User: What surface does this minibinder cover on its target, an AsnC family transcriptional regulator from Crocinitomicaceae?

Target: MKELDKTDRKIIQILQNNSDLNTKQVAAQLDLTTTPVYERIKRLEREGVIEKYVAKVNAKKLGLNLLIYTHVSLKEHTKEFLANFERQVVSIDAVIECHHVSGEHDYLLKVLVKNMDDYRDFLTERLSKIKNIGNVHSSFVVSEIKKDGIYHN

Starting binder: NNNSPIIITLDVDFDVPGEGEFMEALKKGFRPMLRQVRRALRDHPDASPEILALLRELESFSERFLAQ

Folding the sequences together gives this model.
């Protein structure tokens, strides 16, 4: 990966905040002409610095009002049991993130559902069917303080 | 004030001792959580409407689930 210069970093910041801007609008914010900005954006995409463009969706407007962080510890840590847990968790739509973490627990799941009935169903119909679960610890998100998802460089 | 962090502990924690014991273990985890929710409602009557709505949903659900 090429080292990012100051102009690259500014483009990344602008696009993270609003990618609905066309190249001319981005160039105007940088006091540059359009062509060199277009070329930089295409390079950032080609090199994977800009991974993809996606819509940022308001989860509450979809009725997804309950956010839970669920820690899971397995009883045994063979490669087969780890792979089985990971494979099954990846298939669960309610799990929007899953990390293999260090510390007391093995996995940290970010779970987004409509309500407690849906969360209970996640636990009883999906999580419970994964073999080798030793401990489950869930913390309910009371308030989201910062969730903009913007990387600063 | 309403945007200040409120220290509320709302956890469901349970061990699964053996195969087939997940449901009973889960109920045991909800009992302490119900107590936490009731404490939070008592201790934070001035919490935001959104926080109070979450607490009341957790309370209602936990009461129904534990009554089964």

Model: It covers an exposed strand edge, target G134 to F140, and the neighboring helical face, M116 to S128. The binder pairs its own strand with that edge and rests its helices against the side chains nearby. All structures and outcomes here are computed predictions, untested by experiment.

User: What happens with binder changes D to N at position 13 and L to F at position 58?

Model: Together they are predicted to strengthen binding, making this the best design so far. Binder N13 keeps the hydrogen bond to target N135, while binder D11 takes over the one to target H137. The larger F58, in the binder's second helix, reaches target L66 as well as M116 and F140. It may fill that nonpolar patch better, though neither change is isolated.

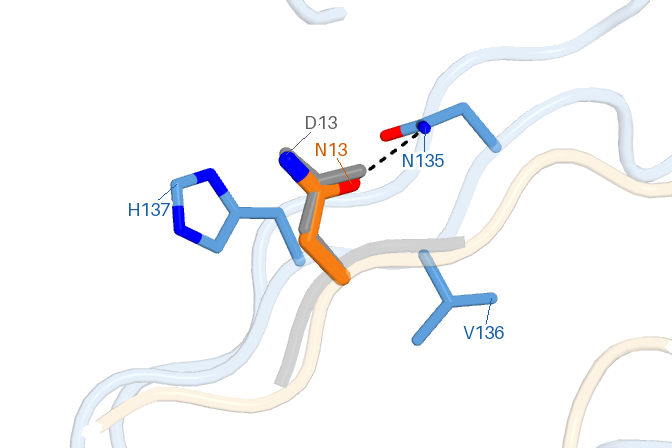
D to N at position 13, with the old side chain gray, the new one orange, and target N135, V136 and H137 blue. Each close-up shows one of several predicted models, with close polar atoms joined by dashes; a bond that most other predictions lack is treated as absent in the text.

User: Building on that, what about I to F at position 8, V to P at 12 and N to Q at 13?

Model: These strand changes are predicted to weaken binding greatly. Binder position 8 loses target V142, and position 13 loses its hydrogen bond to target N135. Proline retains a backbone bond to target S138, but lacks an amide hydrogen and may suit strand pairing poorly. Like every weaker variant, this one is discarded.

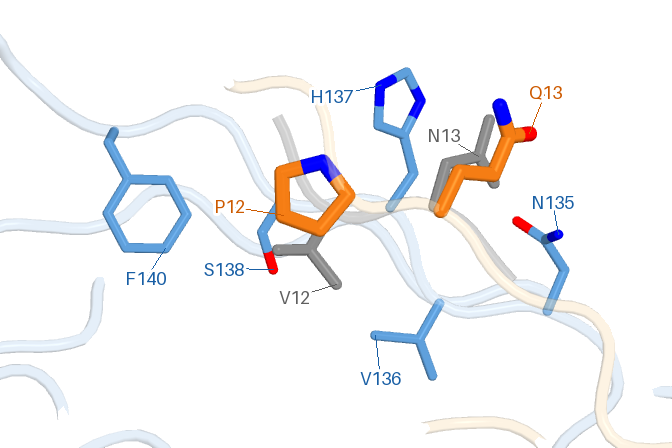
V to P at position 12 and N to Q at 13, with target N135, V136, H137, S138 and F140.

User: And F to S at position 14?

Model: It is predicted to be damaging. The ring in this binder loop lies against target V136, whereas serine makes only backbone bonds, to target K75 and G134. The binder shifts, pairing its I8 with target F140. Lost nonpolar contact plausibly contributes.

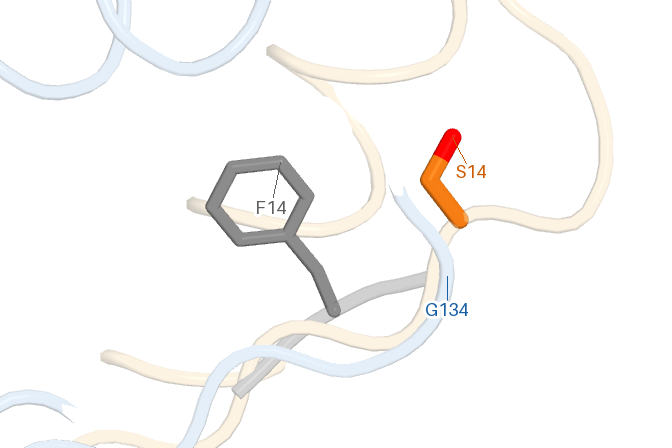
F to S at position 14 near target G134, with the old binder overlaid on the new pose.

User: How about D to V at position 15 with F to Y at 61?

Model: Predicted binding weakens sharply. Valine cannot keep aspartate's side-chain hydrogen bond to target N135, and binder F22 leaves target L127 and I133. Tyrosine keeps phenylalanine's contacts with target M116, D117 and R120, but either change could be responsible.

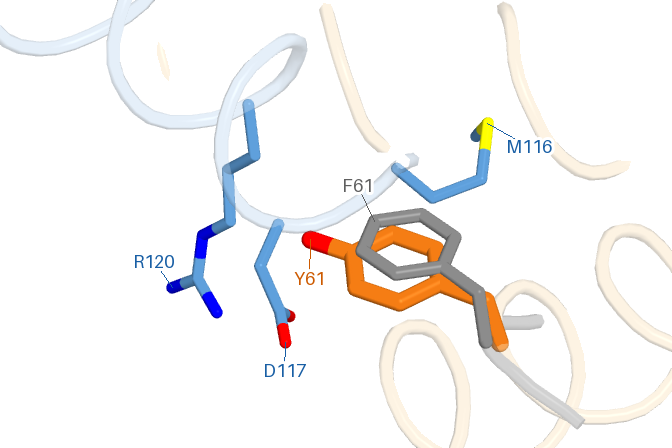
F to Y at position 61, with target M116, D117 and R120.

User: What does L to I at position 54 do?

Model: It is predicted to weaken binding. Either residue in this second-helix position only grazes target V142, so direct contacts explain little. Binder I8 loses target V142 and binder F22 loses target I133 and V136, suggesting an indirect effect.

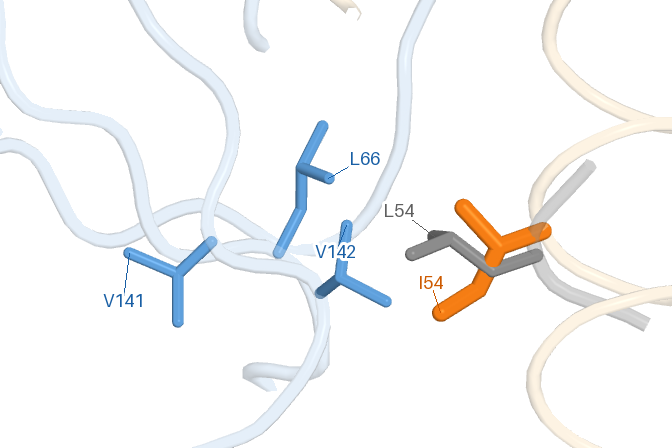
L to I at position 54, with target L66, V141 and V142.

User: And F to E at position 22?

Model: This is predicted to be very damaging. From the binder's first helix, phenylalanine nestles among target L123, L127, S128, I133 and V136. Glutamate finds no lasting contact, probably because its charge is costly to bury in so nonpolar a patch.

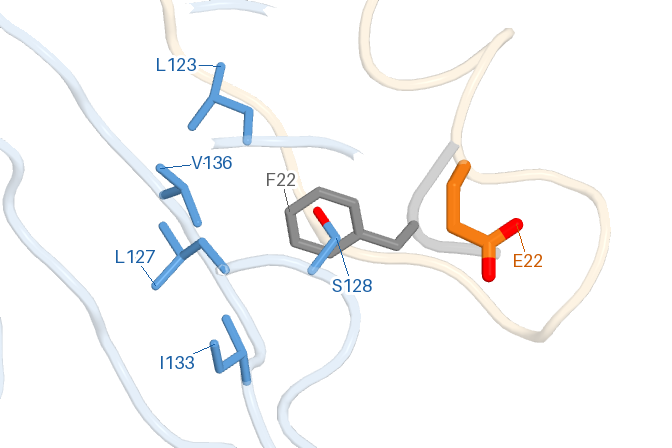
F to E at position 22, with target L123, L127, S128, I133 and V136.

User: What about N to G at position 13, F to M at 22 and F to Q at 61?

Model: The combination is predicted to weaken binding substantially. Glycine gives up the hydrogen bond to target N135. Methionine meets target T124 and S128 but misses the ring's nonpolar partners, and glutamine holds target M116 while losing D117 and R120. Each loss may contribute.

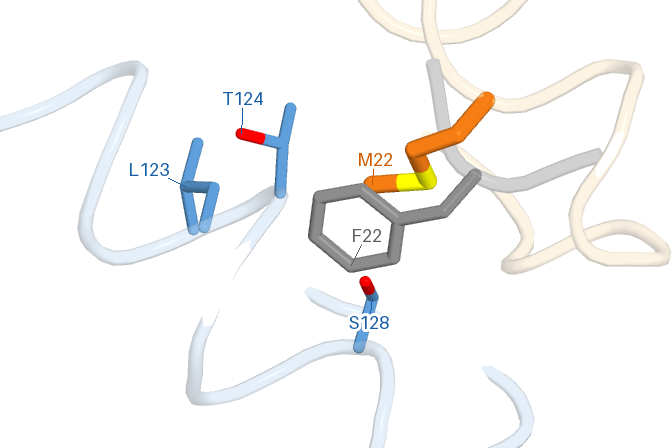
F to M at position 22 near target L123, T124 and S128, with the old binder overlaid on the new pose.

User: How do D to W at position 15 and F to P at 61 fare?

Model: Much weaker binding is predicted. Tryptophan trades the hydrogen bond to target N135 for packing against K75, G134 and N135. Proline keeps target M116, loses D117 and R120, and may also distort the binder's second helix.

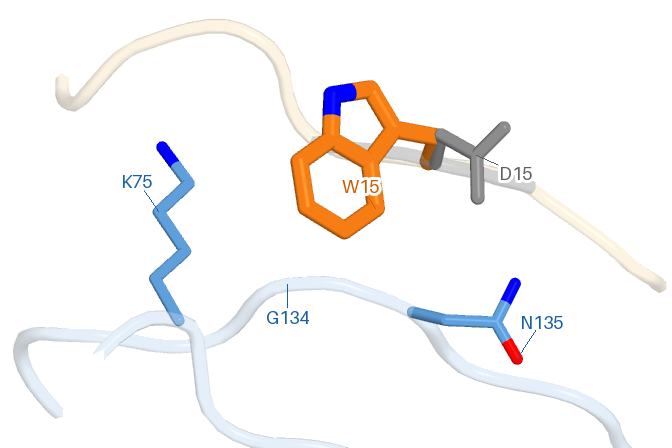
D to W at position 15, with target K75, G134 and N135.

User: And L to E at position 26, M to L at 33 and F to Y at 61?

Model: This variant is predicted to be highly damaging. Glutamate gains a salt bridge to target R120, and tyrosine a hydrogen bond to target D117. However, binder position 26 leaves target L123, and position 33 loses its packing against target M116 and F140. The new polar bonds apparently cannot compensate.

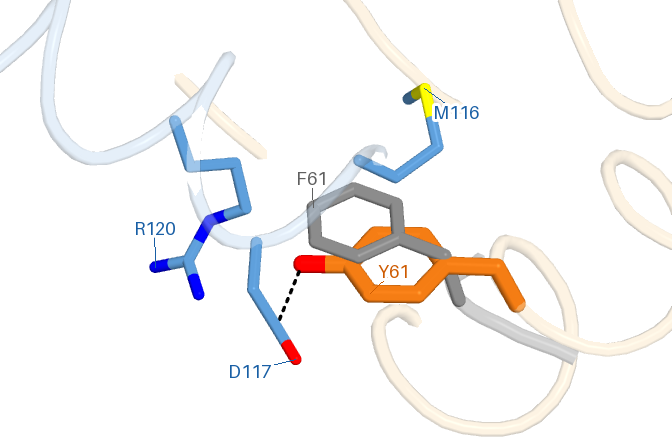
F to Y at position 61, beside target M116, D117 and R120.

User: What about F to L at position 14, D to G at 15 and M to L at 23?

Model: These are predicted to be advantageous, and the variant becomes the best design so far. The binder's strand slides by two residues, pairing its I8 with target F140. Binder L14 touches target L127, S128, I133 and V136, where phenylalanine packs against V136 alone. Glycine exchanges the bond to target N135 for a backbone bond to target K75, while binder L23 has no stable contact in place of methionine's with target T124. Serine at 14 produces a similar shift, so filling the patch may matter more than sliding, though no change is isolated here.

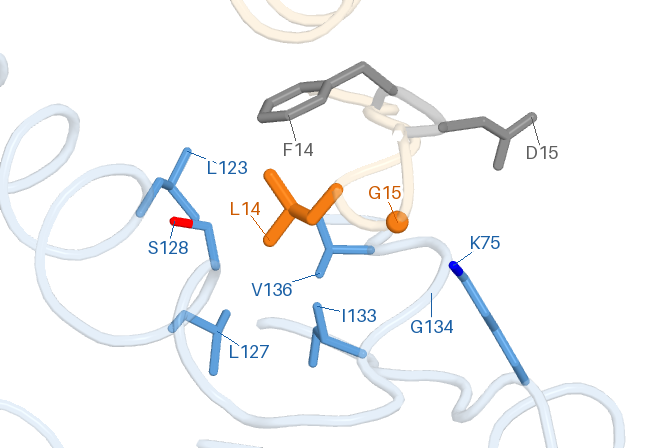
F to L at position 14 and D to G at 15 near target K75, L127, S128, I133 and V136, with the old binder overlaid on the new pose.

User: From there, what about V to M at position 12 and L to A at 26?

Model: They are predicted to weaken binding markedly. Methionine keeps the backbone bond to target V136, while alanine loses leucine's faint touch on target T124. Binder L14 also leaves target L127 and S128, so the changes may disturb the loop's support.

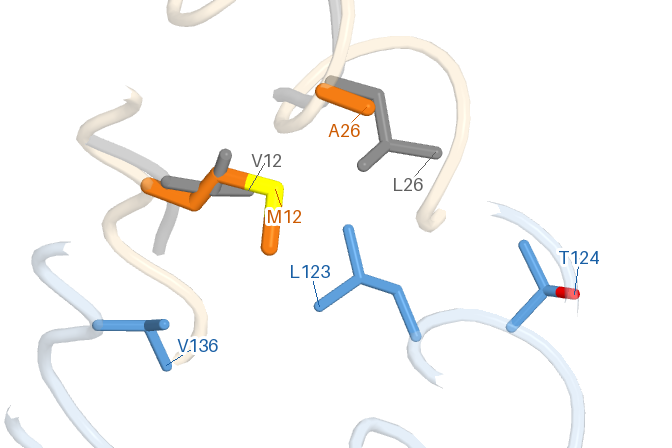
V to M at position 12 and L to A at 26, with target L123, T124 and V136.

User: And L to F at position 14, G to D at 15 and F to L at 65?

Model: Predicted binding falls steeply. The strand slips back to its earlier pairing. Aspartate regains target N135, but binder position 14 loses target L127, S128 and I133. Either residue at binder position 65 only brushes target R120, making the loop reversal the likelier cause.

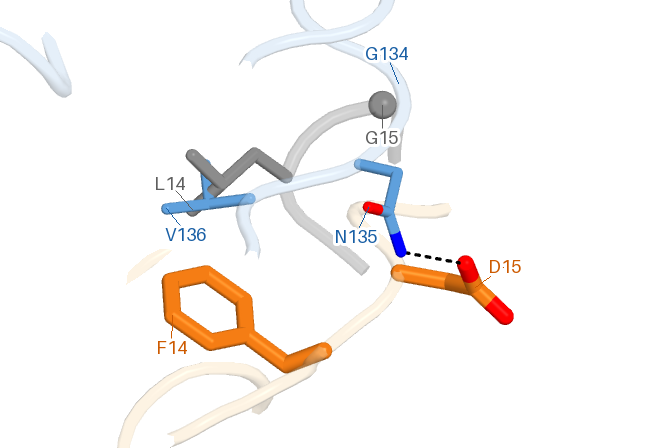
L to F at position 14 and G to D at 15 near target G134, N135 and V136, with the old binder overlaid on the new pose.

User: How about N to S at position 13, L to N at 14 and F to Y at 61?

Model: The set is predicted to be very damaging. Serine gains a hydrogen bond to target N135, and tyrosine gains one to target D117 while losing R120. Binder N14 keeps the backbone bond to target G134 but none of leucine's packing, probably being too polar for that patch.

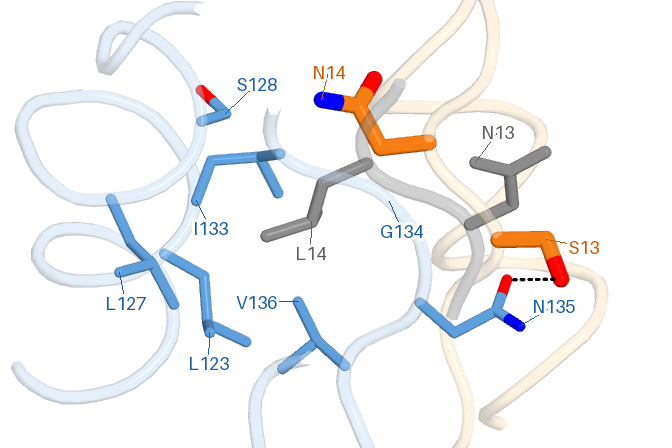
L to N at position 14 and N to S at 13, with target residues including L127, I133, N135 and V136.

User: What does L to E at position 14 do alone?

Model: It is predicted to weaken binding severely. Leucine's contacts with target L127, S128, I133, G134 and V136 give way to a backbone bond to target N135. This single change supports the inference that the site favors a nonpolar side chain.

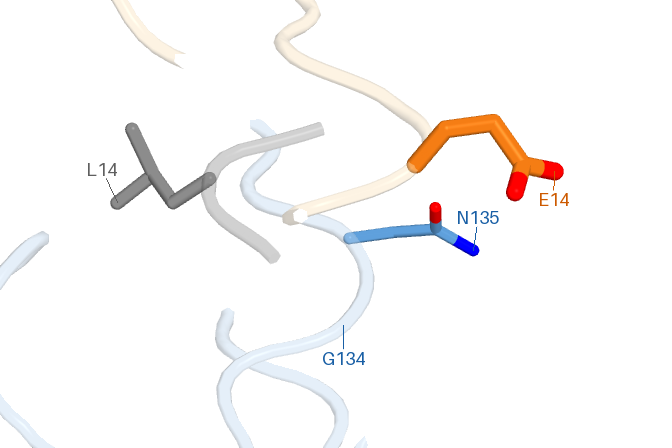
L to E at position 14 near target G134 and N135, with the old binder overlaid on the new pose.

User: And F to L at position 22?

Model: It is predicted to strengthen binding and is carried forward. Leucine touches target T124 and S128, just as the ring does in this pose. Binder V12 gains packing against target V136, and binder G15 a backbone bond to target G134. The smaller, still nonpolar side chain may let the strand and loop settle closer.

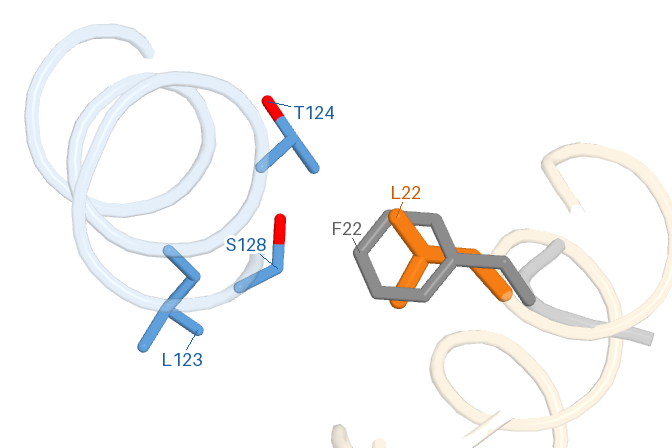
F to L at position 22, with target L123, T124 and S128.

User: On that design, what about L to Y at position 10 and L to F at 26?

Model: The pair is predicted to be strongly damaging. Tyrosine adds target Y119 and L123 to leucine's contacts, and phenylalanine presses more firmly on target L123 and T124. Yet binder L14 loses target L127, and binder G15 its bonds to target K75 and G134. The extra bulk may displace the loop.

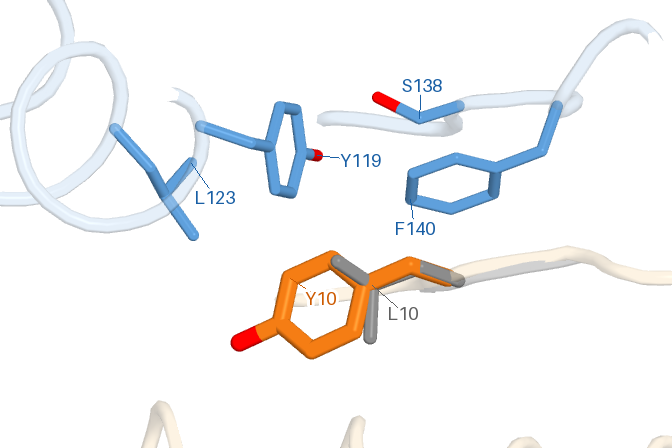
L to Y at position 10, with target Y119, L123, S138 and F140.

User: And L to I at position 26 with I to F at 51?

Model: They are predicted to weaken binding. Glancing contacts become firmer, isoleucine's with target T124 and phenylalanine's with target V142. However, binder I8 loses its backbone bond and packing with target F140, which may outweigh those gains.

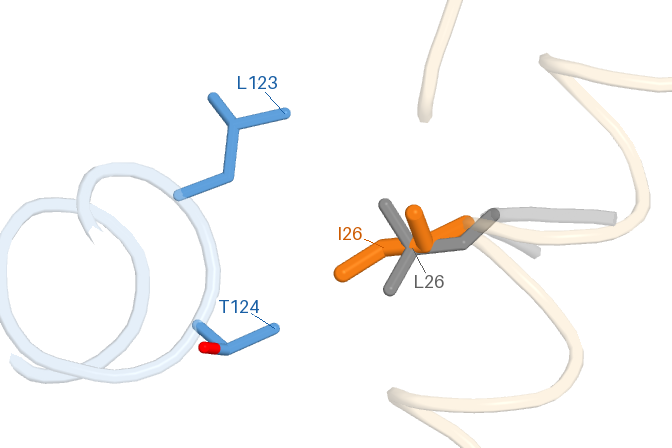
L to I at position 26, with target L123 and T124.

User: Which design is best overall?

Model: The one carrying binder N13, L14, G15, L22, L23 and F58, predicted to bind far more strongly than the start, with a confidently modelled interface.

Its sequence: NNNSPIIITLDVNLGVPGEGELLEALKKGFRPMLRQVRRALRDHPDASPEILALLREFESFSERFLAQ

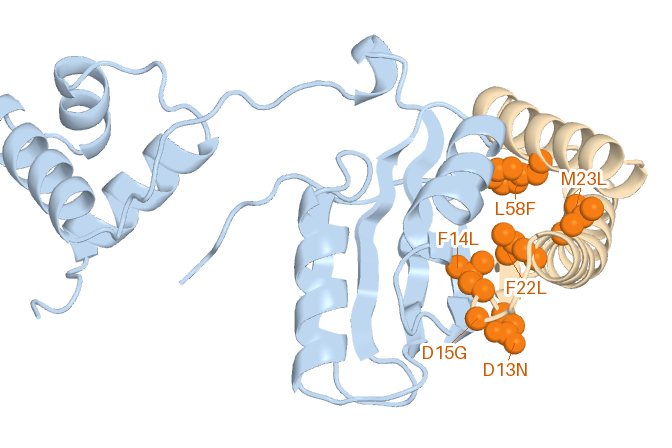
The final complex, with the target pale blue, the binder pale orange and the side chains that differ from the start as orange spheres.

User: What does this target want from a binder?

Model: The predictions favor backbone pairing of binder positions 8, 10, 12 and 14 with target F140, S138, V136 and G134. They favor leucine at binder position 14, against target L127, I133 and V136, and leucine at 22, beside target T124 and S128. Binder G15 in the loop and F58 against target L66, M116 and F140 belong to favored combinations. Binder F61 covers target M116, D117 and R120, while binder E50 and R64 form salt bridges with target K60 and D117.

The predictions disfavor polar side chains at binder position 14 and a negative charge at 22. From combined changes, they also caution against proline in the strand or helix, replacing binder L26 or F61, and added bulk that gains local contact at the expense of backbone pairing.